Scientist: The target is a DUF1870 family protein from Moraxella osloensis: MSTIHNLNNLELKAMRQSLGLTVAEASELNGIEVSKRFFQYLESGERVANQDINDVFFNLGSQYHLALTKLTDDITEHCKTNKKPVLPFFHSFDLFKEKTGNQHQHFWKIYQSVIGHLLLVGVITTLDDNAEIPKNFSIWWWLDGKYEIDTDDEV

The starting minibinder is: MSEEKERKLKELAKEFAEYIKSGDKSQLEINNRAGYIAYEMLRSGLGSSEEVRKFFKIVKRELR

A model of the two together, with the target as the first chain:
């Protein structure tokens, strides 16, 4: 994939923060792998992000959009016949891993950022880490990585 | 949605399904591919909730 737009330092910082990533977390992403100090230089403008860094961030931004859309649709569909769901925030990465099986820290942080957005705009109103994400929510395709197999027709 | 956009949506959905069907991909690789395809969808004006929903219906059908 080749992105058209090279991120300047302000755009990079804004995207990192919107994805819910710390500087340290962003510096360690696959396809970036720089020191925390070097990433700080990218955000200050003392260094310029290369194409690989742009591609990673646009990819993750697209995954953010996908996760936000899927979860919004899940909640909208759920609310046709139920009260607004209570969803987990997952206050720690260990809890996220335990509850979802997803082992990647950036998925946890993007999920948290998506949840924060939905709370801010009133699509959801209540979080509880003892709650479960309903198994029929399509967000599980993103969280699980199981984009395969139609299980709708099984008993 | 225009015929051109509908054709592009179907093309991207089939591409994603074929990637998954290849059978040797990790969860991270599948999600990374989903990111690239979603980026192409956004660039093509296919970023609405309805279009994302349609995309996944086609993917699900292609995986059967």
């Amino acid at each position: 994939m080749s992105t058209i737009h090279n991120l300047n330092n302000l755009e990079l910082k804004a995207m990192r923060q919107s994805l819910g990533l710390t500087v340290a977390e962003a510096s360690e992403l696959n396809g970036i792998e720089v020191s925390k100090r070097f990433f700080q230089y990218l955000e200050s403008g003392e260094r310029v992000a290369n194409q690989d860094i742009n591609d990673v961030f646009f990819n993750l931004g697209s995954q953010y959009h996908l996760a936000l859309t899927k979860l919004t649709d899940d909640i909208t569909e759920h609310c046709k016949t139920n009260k607004k769901p209570v969803l987990p925030f997952f206050h720690s990465f260990d809890l996220f891993k335990e509850k979802t099986g997803n082992q990647h820290q950036h998925f946890w942080k993007i999920y948290q950022s998506v949840i924060g957005h939905l709370l801010l705009v009133g699509v959801i109103t209540t979080l509880d880490d003892n709650a479960e994400i309903p198994k029929n929510f399509s967000i599980w395709w993103w969280l699980d990585g199981k984009y395969e197999i139609d299980t709708d027709d099984e008993v | 949605m225009s015929e051109e956009k509908e054709r592009k949506l179907k093309e991207l959905a089939k591409e994603f399904a074929e990637y998954i069907k290849s059978g040797d991909k990790s969860q991270l690789e599948i999600n990374n591919r989903a990111g690239y395809i979603a980026y192409e969808m956004l660039r093509s004006g296919l970023g609405s909730s309805e279009e994302v929903r349609k995309f996944f219906k086609i993917v699900k059908r292609e995986l059967r």

All structures and binding effects here are computed predictions, not measurements.

The first trial puts valine in place of Ser49, on the binder's third helix, where serine only grazes the target's Thr69 and Asp73. What happens?

Colleague: Predicted binding is much weaker, and the variant has no reliable placement on the target. Serine's faint contacts don't explain so large a drop. The starting design remains the baseline.

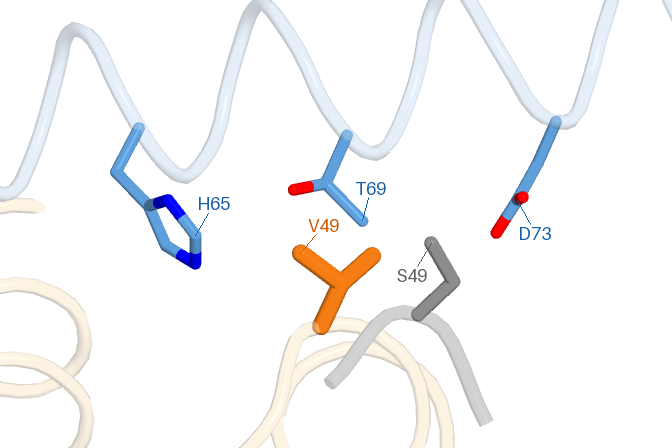
Valine (orange) in place of binder Ser49 (gray), overlaid on the earlier pose, with target His65, Thr69 and Asp73 (blue). Each close-up shows one of several predicted models, with close polar atoms joined by dashes; the discussion ignores those that don't recur across predictions.

Scientist: What about lysine in place of Phe16? That ring, on the binder's first helix, rests against the target's Tyr147.

Colleague: The variant ranks far worse, and its binding position is uncertain. A flexible, charged chain is probably a poor substitute for a nonpolar ring against tyrosine.

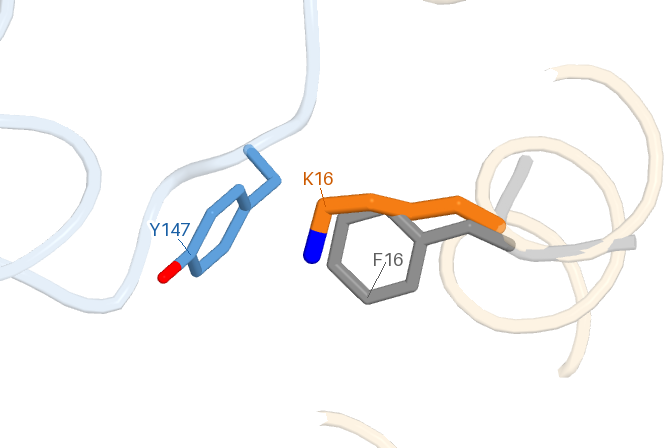
Lysine in place of binder Phe16, overlaid on the earlier pose, with target Tyr147.

Scientist: Next is tyrosine in place of Phe56, on the third helix. The phenylalanine sits among the target's Leu66, Lys70, Trp141 and Tyr147.

Colleague: It scores far below the baseline, with no dependable arrangement of the complex. Tyrosine adds only a hydroxyl, so this largely nonpolar site may lack either room or a hydrogen-bond partner for it.

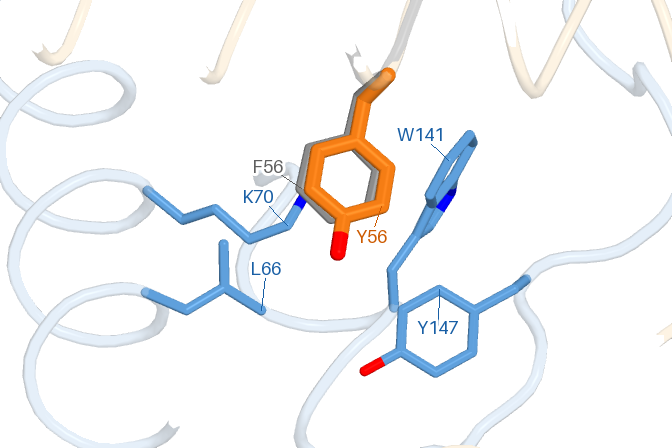
Tyrosine in place of binder Phe56, overlaid on the earlier pose, with target Leu66, Lys70, Trp141 and Tyr147.

Scientist: And leucine in place of Ala34, on the second helix? Alanine hardly reaches the target's Leu66 and Tyr147.

Colleague: That is a better predicted binder and becomes the baseline. Leucine presses against both residues, probably filling a hydrophobic gap that alanine's methyl group leaves open. Elsewhere, binder Tyr36 gains contact with target Asp55 and binder Val52 with target Leu66, while binder Lys60 stops packing against target Asp150.

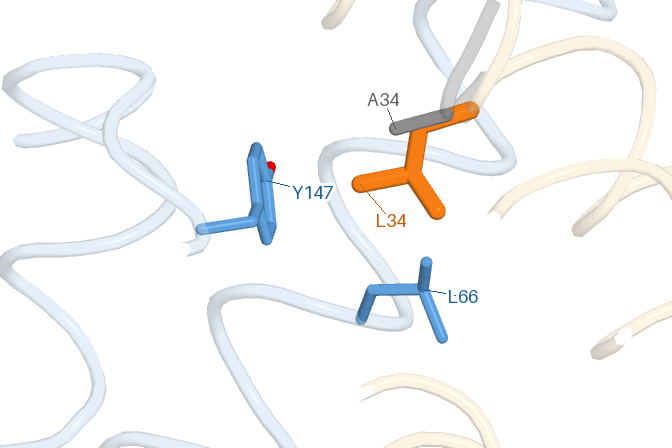
Leucine in place of binder Ala34, with target Leu66 and Tyr147.

Scientist: Now glutamine in place of Asn31, on the same helix. Asparagine touches the target's Phe107 and hydrogen-bonds to Tyr147 and the Trp142 backbone, while its own backbone bonds to target Gln63.

Colleague: It ranks about the same, so Asn31 stays. Glutamine loses the bond to Tyr147, keeps the other contacts and adds packing against Trp142. The gain and loss may roughly cancel.

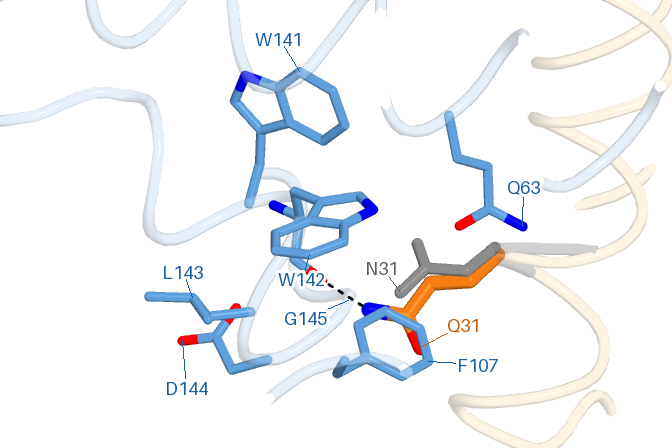
Glutamine in place of binder Asn31, with target residues including Gln63, Phe107 and Trp142.

Scientist: What does arginine in place of Tyr39 do? This second-helix tyrosine lies against the target's Thr3 and Phe58 and hydrogen-bonds to the Ile4 backbone. Its own backbone bonds to target Ser62.

Colleague: Predicted binding is far weaker, and the binder cannot be placed with confidence. The ring likely gives Thr3 and Phe58 a broad, uncharged surface that arginine cannot reproduce.

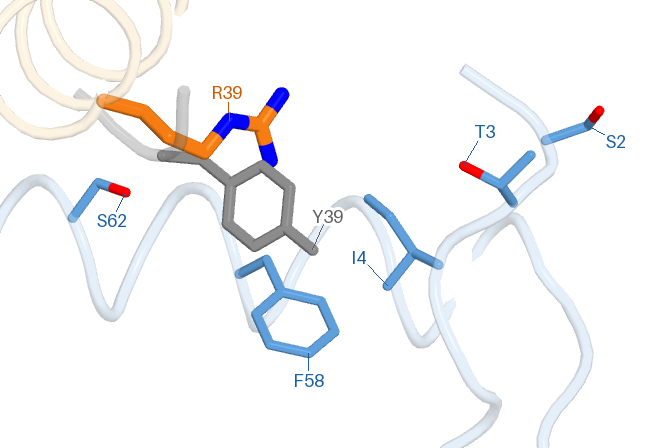
Arginine in place of binder Tyr39, with target Ser2, Thr3, Ile4, Phe58 and Ser62.

Scientist: Then tryptophan in place of Tyr36, also on the second helix, where tyrosine meets the target's Met1, Asp55 and Asn59?

Colleague: This scores above the baseline and is carried forward. Tryptophan keeps those contacts and adds the target's Ser2 and Thr3. Its larger ring system seems to help by covering more of the target's N-terminal segment.

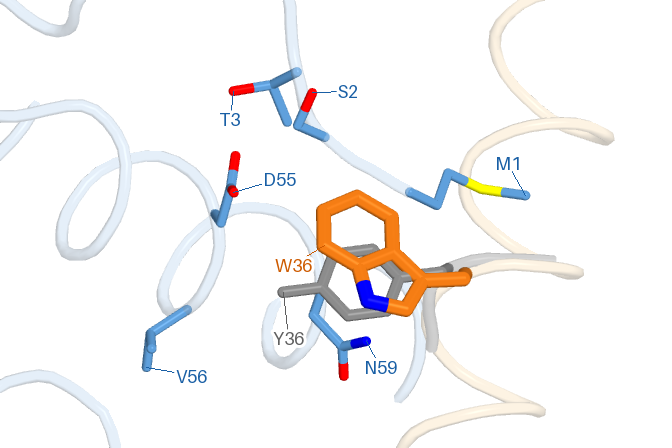
Tryptophan in place of binder Tyr36, with target residues including Met1, Ser2, Thr3, Asp55 and Asn59.

Scientist: The next trial combines phenylalanine in place of Leu42, methionine in place of Arg53 and glutamate in place of Arg64. Leu42, on the second helix, touches target Ser62 and His65. Arg53, on the third, forms a salt bridge with target Asp73, and Arg64, at the binder's tail, meets target Ile149 and Thr151.

Colleague: Together they make a much poorer predicted binder, and none is kept. Phe42 adds contact with target Leu66, but Met53 only brushes Asp73 and Glu64 has no lasting partner. Binder Trp36 loses target Ser2, binder Ala38 loses Ser62, and the binder's Gly47 backbone loses its hydrogen bond to His65. The missing salt bridge or crowding by phenylalanine could be responsible, but this trial cannot separate the substitutions.

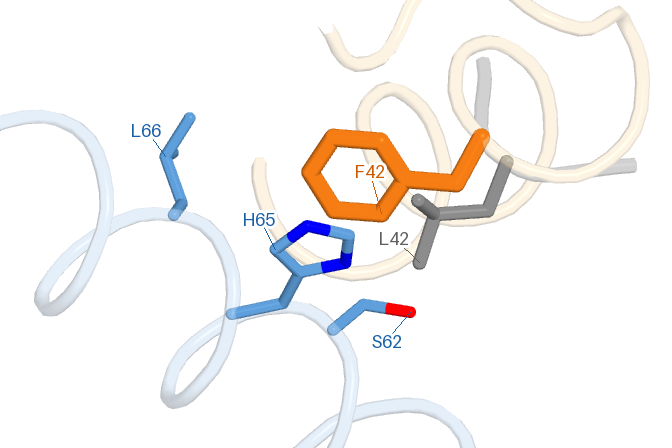
Phenylalanine in place of binder Leu42, with target Ser62, His65 and Leu66.

Scientist: Another combination has asparagine in place of Gln27, valine in place of Ser49 and glutamate in place of Lys54. Gln27, on the second helix, hydrogen-bonds to the target backbone at Leu143 and Asp144 and leans on Asp144. On the third helix, Ser49 now hydrogen-bonds to target Asp73, while Lys54 makes no consistent target contact.

Colleague: The combination ranks better, so all three enter the baseline. Asn27 keeps the Leu143 bond and lies against target Asp144 and Gly145. Val49 settles against target Thr69 and Asp73, and Glu54 still lacks a steady partner. Binder Leu34 and Phe56 regain contact with target Tyr147, and binder Leu63 picks up target Glu148.

Valine alone ranked far worse in the starting design, so its effect apparently depends on the surrounding sequence. No single substitution can take the credit.

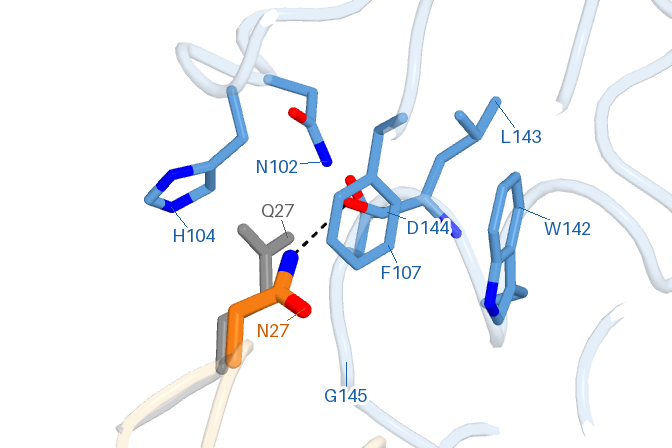
Asparagine in place of binder Gln27, with target residues including Leu143, Asp144 and Gly145.

Scientist: How about tryptophan in place of Phe16, the first-helix ring against target Tyr147?

Colleague: It scores far below the baseline and yields no trustworthy binding position. Tryptophan may be too bulky here. With lysine also disfavored, the site seems to require a particular size as well as nonpolar character.

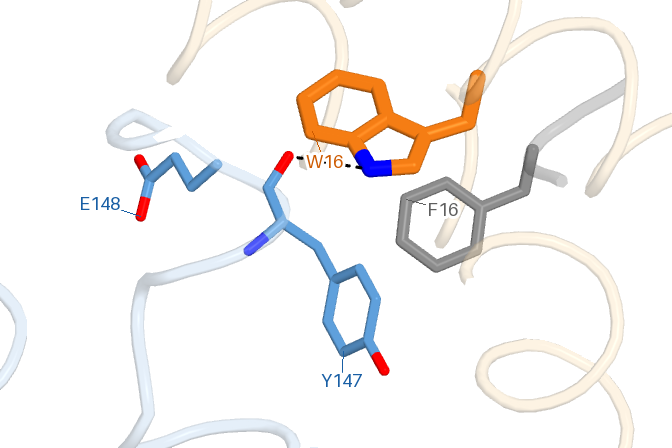
Tryptophan in place of binder Phe16, with target Tyr147 and Glu148.

Scientist: And alanine in place of Leu34, which currently touches target Leu66 and Tyr147?

Colleague: Predicted binding is much weaker. Alanine only skims Leu66, while binder Ile30 loses target Gly145 and binder Leu63 loses target Glu148. This reversal supports the idea that leucine fills a gap, and suggests that it steadies other contacts too.

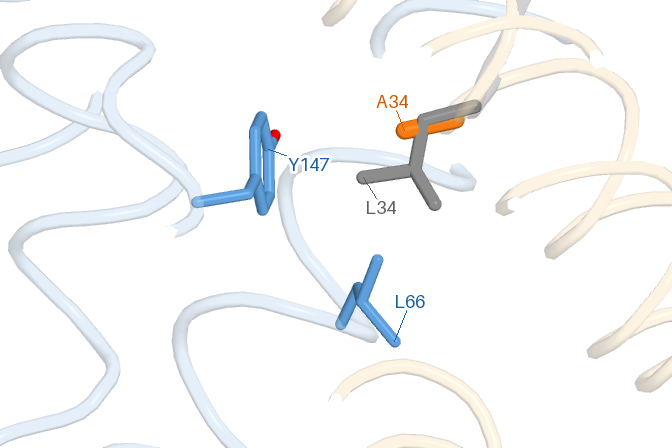
Alanine in place of binder Leu34, with target Leu66 and Tyr147.

Scientist: Next come proline in place of Ala38, proline in place of Gly47 and threonine in place of Val59. Ala38, on the second helix, contacts target Ser62 and Leu66. Gly47, in the following loop, bonds through its backbone to target His65. Val59, on the third helix, just brushes target Tyr147.

Colleague: This design ranks far worse, with no convincing placement on the target. Proline lacks a backbone amide hydrogen and restricts backbone angles, so it could distort the helix or the loop. Threonine also adds polarity. The individual effects remain unknown.

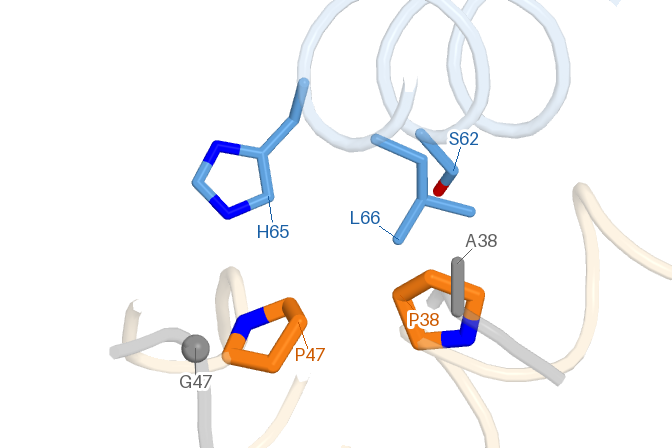
Prolines in place of binder Ala38 and Gly47, with target Ser62, His65 and Leu66.

Scientist: What happens with tryptophan in place of Leu34, against that same target pair, Leu66 and Tyr147?

Colleague: The result is a far poorer predicted binder whose position on the target is unresolved. The space probably has a limited volume, which alanine underfills, leucine suits and tryptophan exceeds.

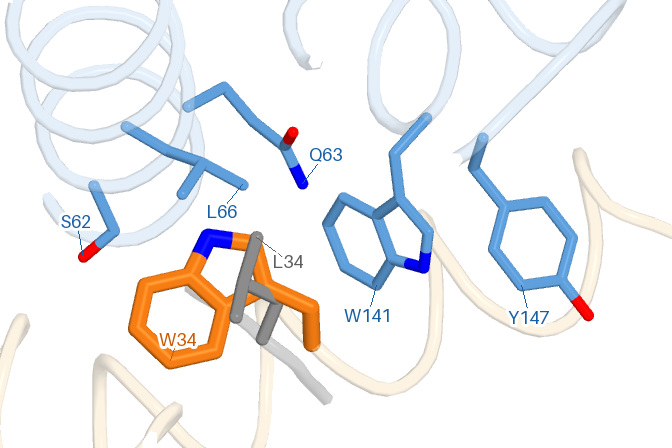
Tryptophan in place of binder Leu34, with target residues including Leu66, Trp141 and Tyr147.

Scientist: Now histidine in place of Arg53, the third-helix residue that forms a salt bridge with target Asp73.

Colleague: That ranks far worse. Histidine touches Asp73 and hydrogen-bonds to it, but the salt bridge is gone. Being shorter and mostly uncharged at neutral pH, it probably cannot match arginine's attraction to the carboxylate. The earlier combination containing Met53 is consistent with this.

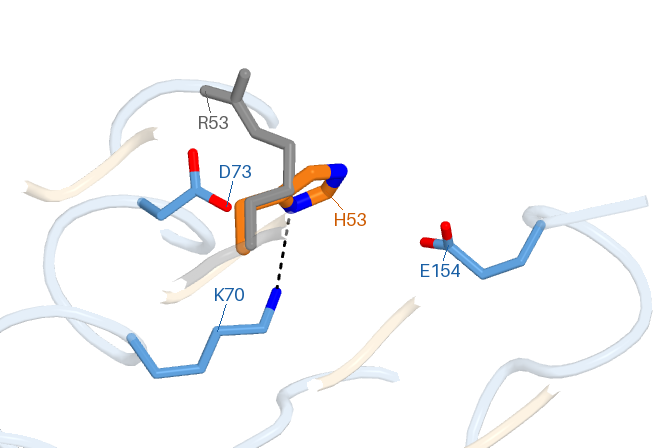
Histidine in place of binder Arg53, with target Lys70, Asp73 and Glu154.

Scientist: What about leucine in place of Phe56, whose ring contacts target Leu66, Lys70, Trp141 and Tyr147?

Colleague: It scores far below the baseline. Leucine keeps the other partners but misses Leu66. Binder Asn27 and Ile30 also lose target Gly145, and binder Leu63 loses target Glu148. Being hydrophobic seems insufficient without the ring's reach.

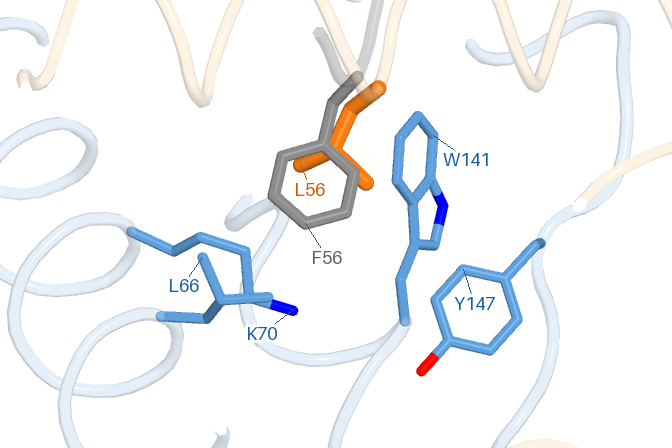
Leucine in place of binder Phe56, with target Leu66, Lys70, Trp141 and Tyr147.

Scientist: And arginine in place of Phe56, among those same target residues?

Colleague: Predicted binding is far weaker, and no reliable complex emerges. Burying a positive charge among nonpolar groups, beside target Lys70, is likely costly. Together with tyrosine and leucine, this suggests a site matched to phenylalanine in both shape and polarity.

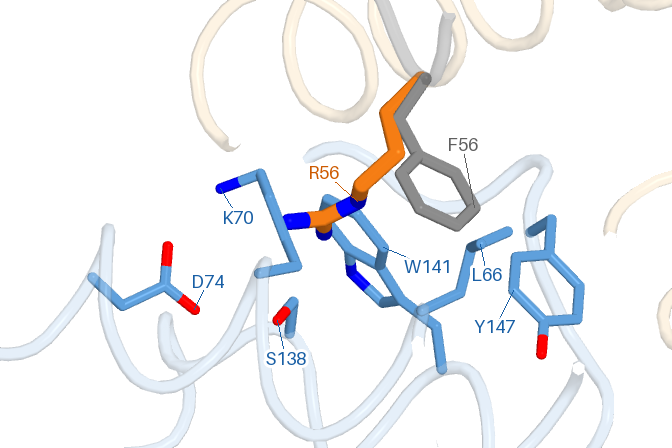
Arginine in place of binder Phe56, overlaid on the earlier pose, with target residues including Leu66, Lys70, Trp141 and Tyr147.

Scientist: Which design is best overall?

Colleague: The one carrying Asn27, Leu34, Trp36, Val49 and Glu54. It ranks far better than the start, and its interface is predicted with confidence. Its sequence is: MSEEKERKLKELAKEFAEYIKSGDKSNLEINNRLGWIAYEMLRSGLGSVEEVREFFKIVKRELR

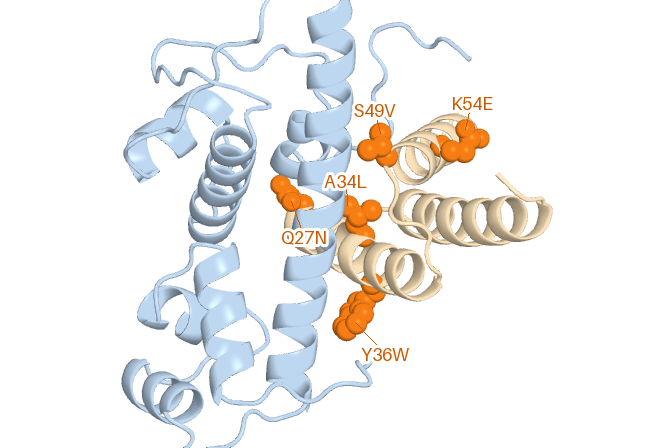
The final complex, with the target pale blue, the binder pale orange and side chains that differ from the start as orange spheres.

Scientist: So what does this target want from a binder?

Colleague: The predictions favor closely fitted nonpolar side chains around the target's Leu66, Trp141 and Tyr147, especially phenylalanine at binder positions 16 and 56 and leucine at 34. Near the target's N-terminus they favor broad aromatics, the binder's Trp36 and Tyr39. Target Asp73 appears to want a long, positive partner, the binder's Arg53. Amides at binder positions 27 and 31 hydrogen-bond to the target backbone, with either asparagine or glutamine tolerated at 31.

The predictions argue against swapping interface rings for charged chains, adding a hydroxyl at 56, shrinking 34 or 56, putting tryptophan at 16 or 34, and giving up the salt bridge. Prolines at 38 and 47 are suspect, though tested only in combination, and valine at 49 is favored only alongside other substitutions.